The starting design was an 87-residue minibinder directed at a pyridoxamine 5'-phosphate oxidase N-terminal domain-containing protein. Its N-terminal loop lay along the target, with two of its three helices adding contacts. All structures and binding outcomes reported here were computed, not measured.

Target sequence: MAKMSKEVMDMFNDQSASKILATLDEKGTVNLAPKGTLSAIDEETIVFADIFGSKTNKNLEKTKKATALSFKFPPAGYQVKGTFQGFQTSGPLFDQFAKNVKEKMKLDVKGVGTIKVEEVFTVNPRDAAKK

Starting design: SFGFGFYFSDDLTAAEAVILAVLIAMAKADPSFKKYYRKFLRELIERKLAEGDPKAYRRSIQFALGVAVSNNDQDFIEELYAELARL

The predicted pose of the binder on its target:
Amino acid sequence: MAKMSKEVMDMFNDQSASKILATLDEKGTVNLAPKGTLSAIDEETIVFADIFGSKTNKNLEKTKKATALSFKFPPAGYQVKGTFQGFQTSGPLFDQFAKNVKEKMKLDVKGVGTIKVEEVFTVNPRDAAKK
Amino acid sequence: SFGFGFYFSDDLTAAEAVILAVLIAMAKADPSFKKYYRKFLRELIERKLAEGDPKAYRRSIQFALGVAVSNNDQDFIEELYAELARL
Repeated sequence: MAKMSKEVMDMFNDQSASKILATLDEKGTVNLAPKGTLSAIDEETIVFADIFGSKTNKNLEKTKKATALSFKFPPAGYQVKGTFQGFQTSGPLFDQFAKNVKEKMKLDVKGVGTIKVEEVFTVNPRDAAKK
Repeated sequence: SFGFGFYFSDDLTAAEAVILAVLIAMAKADPSFKKYYRKFLRELIERKLAEGDPKAYRRSIQFALGVAVSNNDQDFIEELYAELARL
């Protein structure tokens, strides 16, 4: 299984990047959800805060399949695919997300989702063109 | 202490999610693009109001607020808080 390089982790931890989570239902229908809190915490792990999850959460529980995209302009980005590991509802990582979201948005975090990264893809147009 | 954004929604069609993700990224690169995500988000909020689900309407305002906060869009933040306060 591929690990994220520093460059990939930096893209997922970049506030200026736009971030989206893709999930699948049991029929293979894709759901796309903006998830600004998508972050890399190590070379194999993407996390995100759950505030309003509904179809995303149903899909993650049923199929475990997750794809995260982080990208910005000028064109640069990465897509990672992996397996959903569950939601944490306590602990240092949960407390950190809950504090930041509460301070900035006055919203409660229901949990922190964890994705084990299995595949990494560049979506940079320039990198694809150089092949 | 993080470089993450405060926008989160599960109420969008796939097309809406793609369009908005691009508009957020473009506004980060060039603030003159803020007018485009504002227009998109106002239309989304109006549609959610018209659909008659008060919880979905509130979530759409909170999602728009998260986009505005993440882009330091003070004028839009004030507009959205004013709308939220009327709920």

Binder G5, Y7 and S9 formed backbone hydrogen bonds along target P34–T37, and binder D10 hydrogen-bonded to target N31 and S54–T56. Binder F4, F6 and F8 met largely hydrophobic surfaces. Helix 1 covered target L32, F71 and F73, while helix 3 reached target F52 and M105. Each design was compared with the reference, the best design so far, initially this one. Mutations always refer to the binder.

Design 1 combined F2V in the loop with R59L in helix 3, where the original residues touched target Q96 and F52, respectively. Predicted binding deteriorated sharply. V2 only grazed Q96, and although L59 still met F52, binder D10, Q62 and F63 each lost a contact. Shorter side chains may have supported the interface less well.

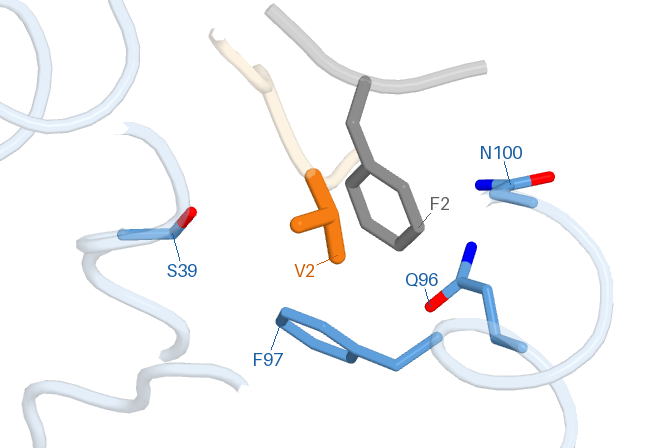
F2V near target Q96 and F97, with the old side chain gray, the new one orange and target residues blue. Throughout, dashed lines are the polar contacts of just the one model drawn; the text goes by what most predictions agree on, which may be fewer bonds.

Design 2 carried L12Y and A21P. Loop residue L12 had rested on target P34, while A21 in helix 1 touched target F71 and hydrogen-bonded through its backbone to target S18. The pair was flagged as probably far looser than the reference. No reliable pose emerged. Proline may have distorted the helix, or tyrosine may have fitted poorly against P34.

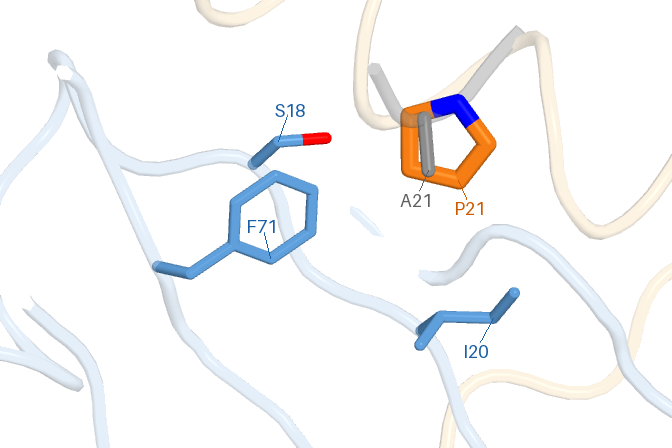
A21P laid onto the earlier pose, near target S18, I20 and F71.

Design 3 paired F2L with V69I in helix 3, replacing residues that touched target Q96 and M105, respectively. Modelled binding improved, and this became the reference. L2 lay against target S39, I41 and F97, I69 met target K104, and binder F6 gained target N100. Flexible leucine may have settled better than the ring, though isoleucine could equally have contributed.

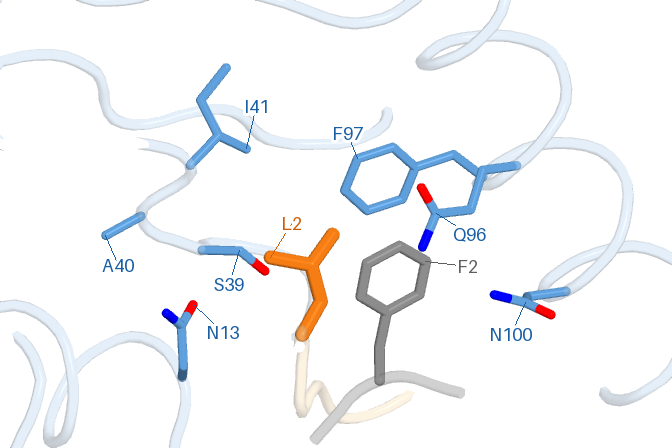
F2L near target S39, I41, Q96 and F97.

Design 4 introduced G3N and M26R. The backbone of loop residue G3 had hydrogen-bonded to target N13 and K19, and M26 in helix 1 touched target F73. The pair was predicted to be neutral, and the reference stood. N3 traded those bonds for contact with target Q15. R26 still met F73, plausibly because arginine's long stem can substitute for methionine.

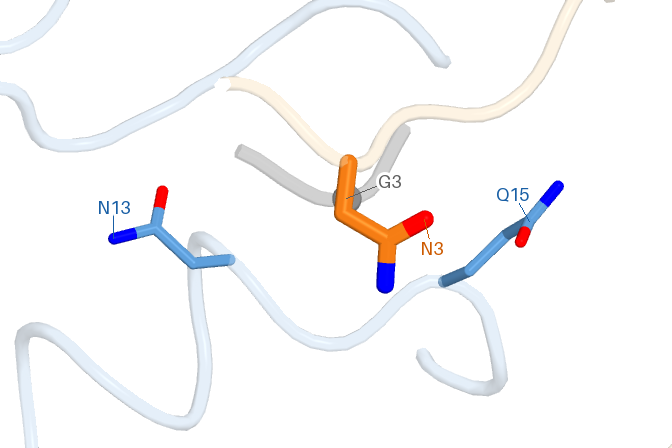
G3N beside target N13 and Q15.

Design 5 combined M26R with F6L, at a loop position touching target N100, V101, K104 and M105. It was predicted to reduce affinity. R26 kept F73, but L6 lost N100, and binder G3 lost its bond to target N13. Since M26R had appeared tolerable, the likelier cause was leucine covering less surface than phenylalanine.

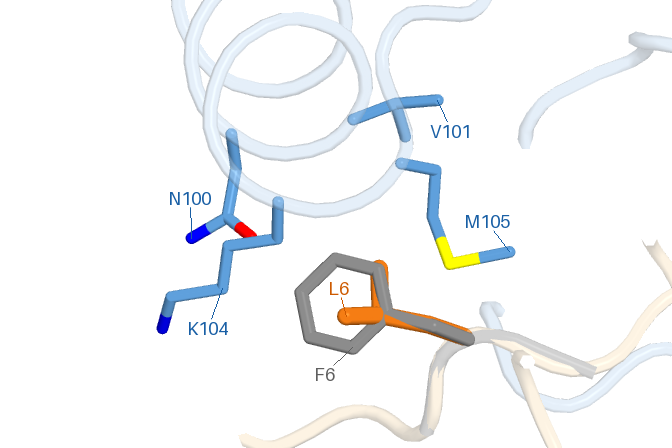
F6L against target N100, V101, K104 and M105.

Design 6 altered helix 1 with A17F and V18L. Binder A17 had sat against target L32 and P34, and V18 had brushed target I20 and L32. Binding probably deteriorated severely. The binder could not be placed with confidence, suggesting that this helix face lacked room for one or both larger side chains.

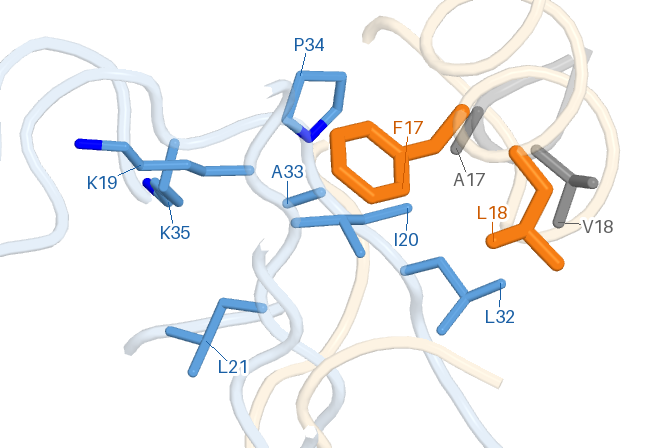
A17F and V18L laid onto the earlier pose, near target I20, L32 and P34.

Design 7 carried L12I and the reversion I69V, at residues touching target P34 and K104, respectively. It was scored as probably much looser than the reference. I12 still met P34, and V69 returned to target M105. These contacts did not explain so large a loss.

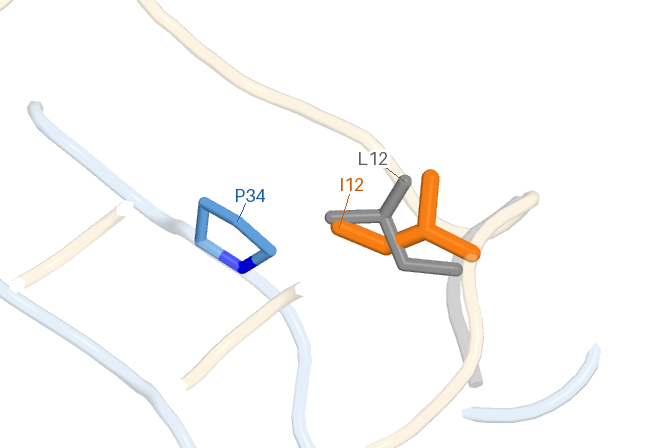
L12I beside target P34.

Design 8 paired L2M with Y7F. L2 had touched target S39, I41 and F97, while Y7 lay on target P34 and G36 and hydrogen-bonded to the backbone of target A17 and K19. Predicted binding was heavily impaired. No dependable pose was found. Phenylalanine lacks the hydroxyl needed for those side-chain bonds, a plausible cause, although L2M was not tested separately.

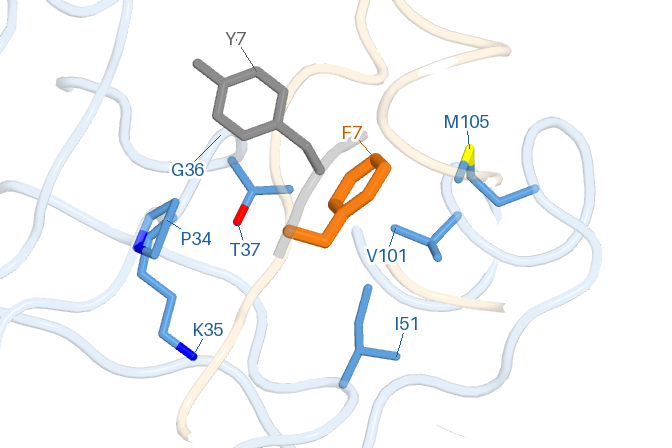
Y7F near target P34, K35, G36 and T37.

Design 9 introduced A21R and A29L in helix 1. A21 had contacted target S18, I20 and F71, and A29 had touched target F73. The pair amounted to a large predicted downgrade. The pose was uncertain, perhaps because longer side chains held the helix away from the target's aromatic rings.

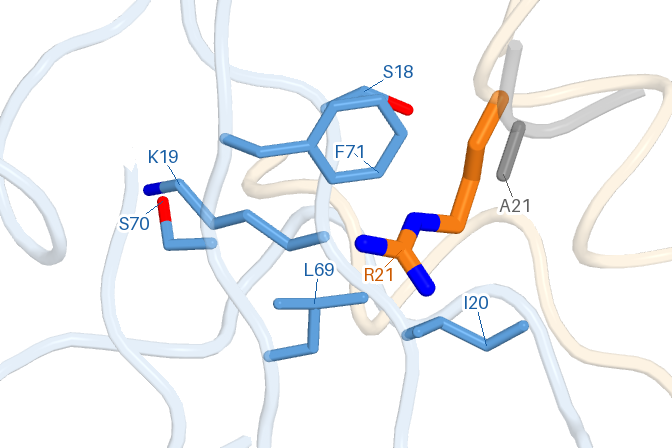
A21R laid onto the earlier pose, near target S18, I20 and F71.

Design 10 combined G3N with K28P in helix 1. G3 had bonded to target N13 and K19, and K28 had touched target S16. The pair was predicted to enhance affinity and became the reference. N3 met target Q15 and P28 kept S16. Binder L2 gained target Q96, the backbone of binder S70 bonded to Q15, and binder A14 loosened from target L32. Given the neutral design 4, proline may have helped by stiffening the chain, but its effect was not isolated.

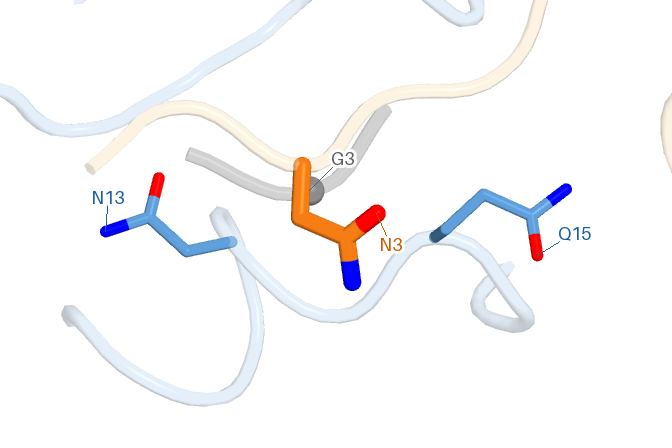
G3N near target N13 and Q15.

Design 11 carried F6L and A14P. F6 had spanned target N100, V101, K104 and M105, whereas A14 in helix 1 only skimmed target L32. Modelled binding deteriorated greatly. No reliable pose remained. F6L had accompanied a milder loss earlier, so proline may have added strain near the start of the helix.

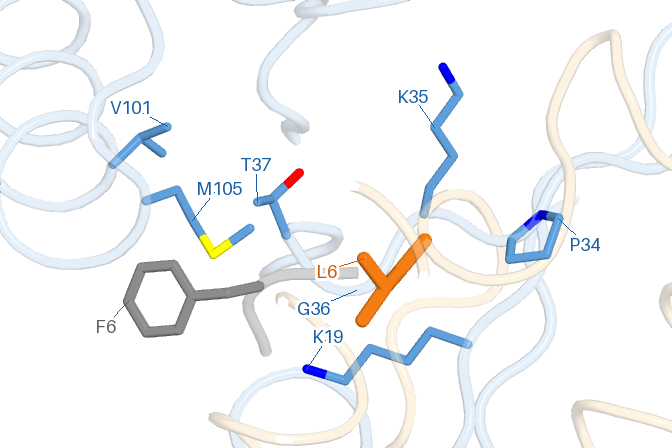
F6L laid onto the earlier pose, near target V101 and M105.

Design 12 paired R47S in helix 2, where arginine had no stable target contact, with S70D in helix 3, where the backbone bonded to target Q15. It was flagged as probably far looser than the reference. Its placement was uncertain. Both mutations made the binder more negative, and R47 may have supported the fold, but the cause was unresolved.

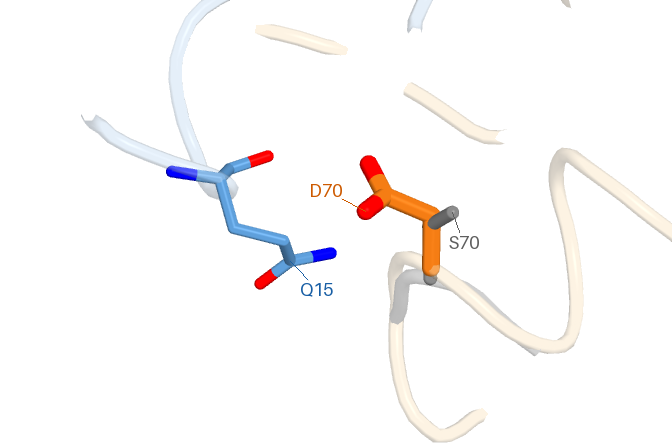
S70D laid onto the earlier pose, beside target Q15.

Design 13 combined S70D with M26R, at residues contacting target Q15 and F73, respectively. Predicted binding was essentially unchanged, and the reference stood. D70 hydrogen-bonded to Q15 and R26 kept F73, while binder N3 and A29 lost their contacts with those residues. Aspartate thus appeared tolerable, shifting suspicion in design 12 toward R47S.

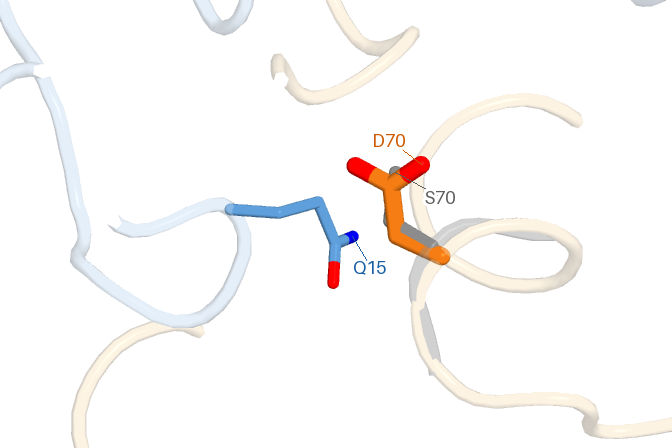
S70D beside target Q15.

Design 14 placed S70D, again at the contact with target Q15, alongside I19K, at a helix 1 position with no lasting target contact. The pair was computed to be neutral and was not retained. K19 of the binder stayed clear of the interface, D70 only grazed Q15, and binder N3 bonded to the backbone of target N13. This polar edge seemed to accept alternative arrangements.

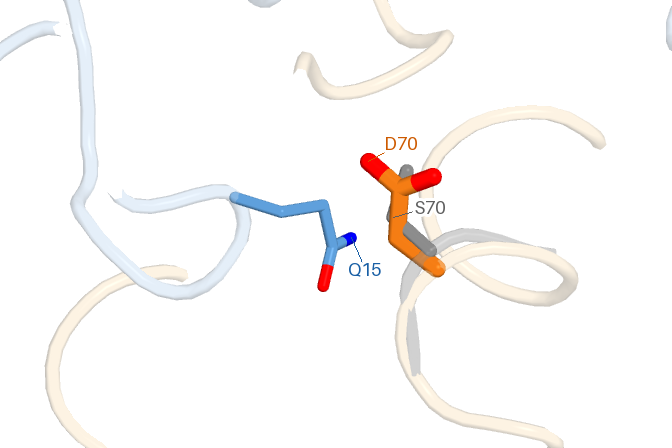
S70D and target Q15.

Design 15 introduced F6L and F33V. F6 had touched target N100, V101, K104 and M105, while F33 in helix 2 made no steady contact. The pair was predicted to reduce affinity. L6 kept only K104 and M105, V33 remained uninvolved, and binder A29 lost target F73. This again suggested that leucine underfilled the site, although F33V might have disturbed the fold.

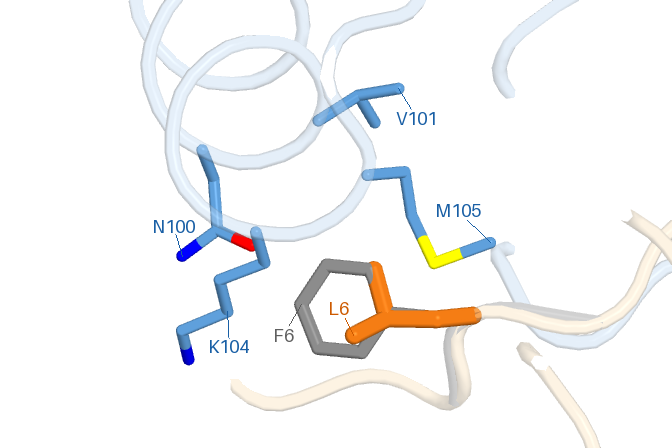
F6L near target N100, V101, K104 and M105.

Design 16 carried A15K and M26R in helix 1. A15 had no persistent target contact, and M26 touched target F73. Binding probably persisted unchanged, so the reference was kept. K15 stayed off the interface, and R26 retained F73 while binder A29 lost it. Both positions apparently had room for a long, charged side chain.

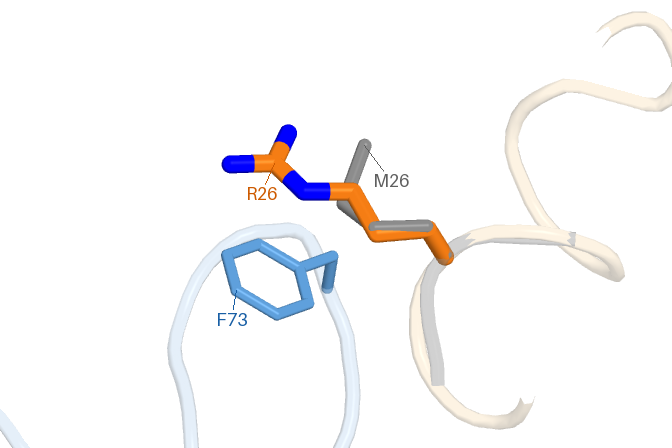
M26R beside target F73.

Design 17 paired F4T with L12F in the loop. F4 had contacted target T37, F97, N100 and V101, and L12 target P34. The variant was rated as probably much looser. T4 kept only T37, and F12 left P34 to brush target L32. Binder A14 and A17 gained contacts, but binder N3 and S70 lost target Q15. Lost hydrophobic coverage at either mutated position could account for the decline.

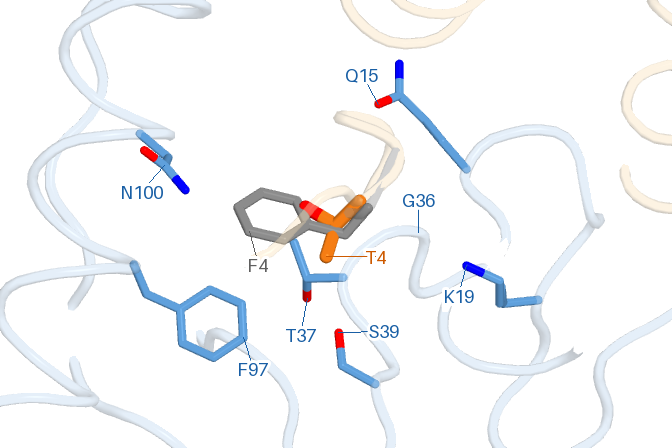
F4T near target T37, F97 and N100.

Design 18 combined L12F with A21I, replacing residues that met target P34 and target S18, I20 and F71, respectively. Predicted binding was severely impaired. No trustworthy pose was obtained. As with proline and arginine, isoleucine may have crowded position 21, though L12F was also suspect.

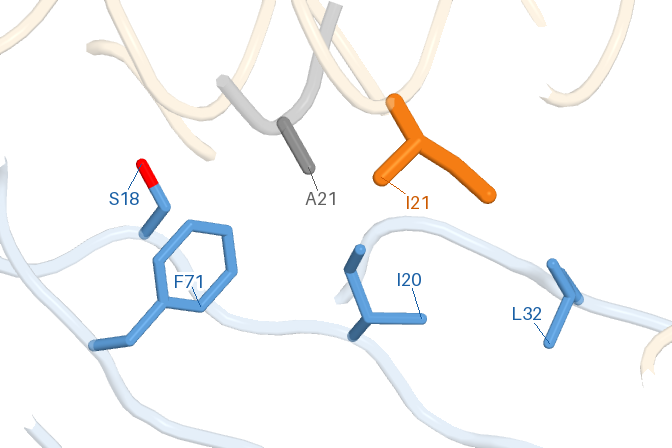
A21I laid onto the earlier pose, near target S18, I20 and F71.

Design 19 introduced Y7W and A17H. Y7 had lain on target P34 and G36 and bonded to the backbone of target A17 and K19, while binder A17 touched target L32. The pair represented a large predicted downgrade. The pose was again unreliable. Tryptophan cannot reproduce tyrosine's hydroxyl bonds, and histidine may have been too bulky against L32.

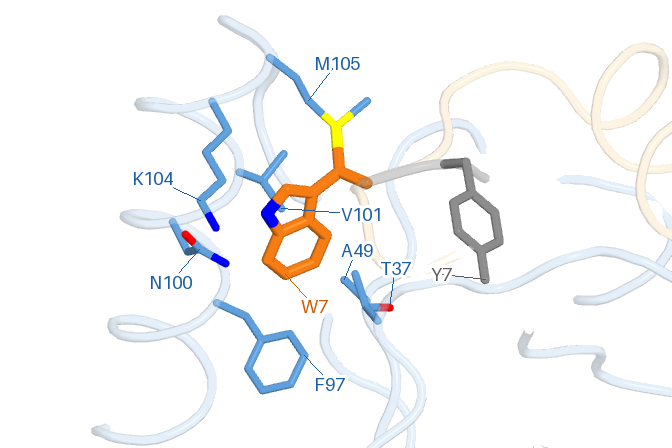
Y7W near target T37, F97 and V101.

The best design overall was design 10, carrying F2L, G3N, K28P and V69I. It was predicted to bind better than the start, with a confidently modelled interface.

Final design: SLNFGFYFSDDLTAAEAVILAVLIAMAPADPSFKKYYRKFLRELIERKLAEGDPKAYRRSIQFALGVAISNNDQDFIEELYAELARL

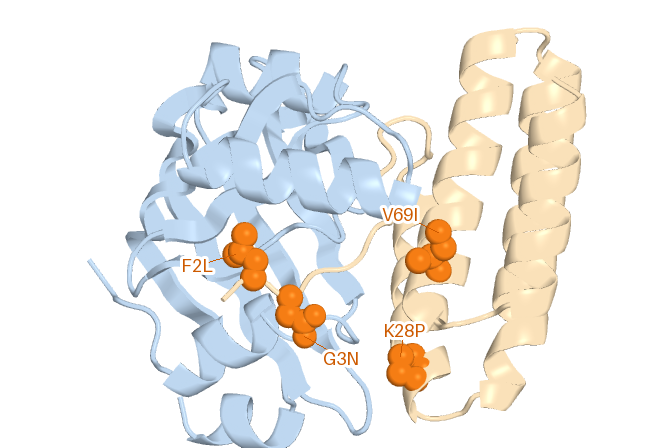
The final complex, with the target pale blue, the binder pale orange and side chains differing from the start as orange spheres.

The predictions favored a binder whose loop hydrogen-bonds along target P34–T37, with phenylalanines at positions 4 and 6 covering the target's F97–M105 helix. They favored tyrosine at 7, whose hydroxyl reaches the target backbone, and leucine at 12 against target P34. Binder F8, against target I51 and F52, and D10, bonded around target T56, were prominent but never varied. In helix 1, they favored alanine at 17 and 21, close against target L32, I20 and F71.

Leucine at 2 with isoleucine at 69, and asparagine at 3 with proline at 28, were favored as pairs, while binder positions 15, 19, 26 and 70 appeared to tolerate charge. The changes to avoid were shrinking the loop's aromatic side chains, replacing Y7 or L12, enlarging the helix 1 alanines at 17 and 21, and possibly removing R47. Because all mutations were made in pairs, these single-position preferences remain inferences.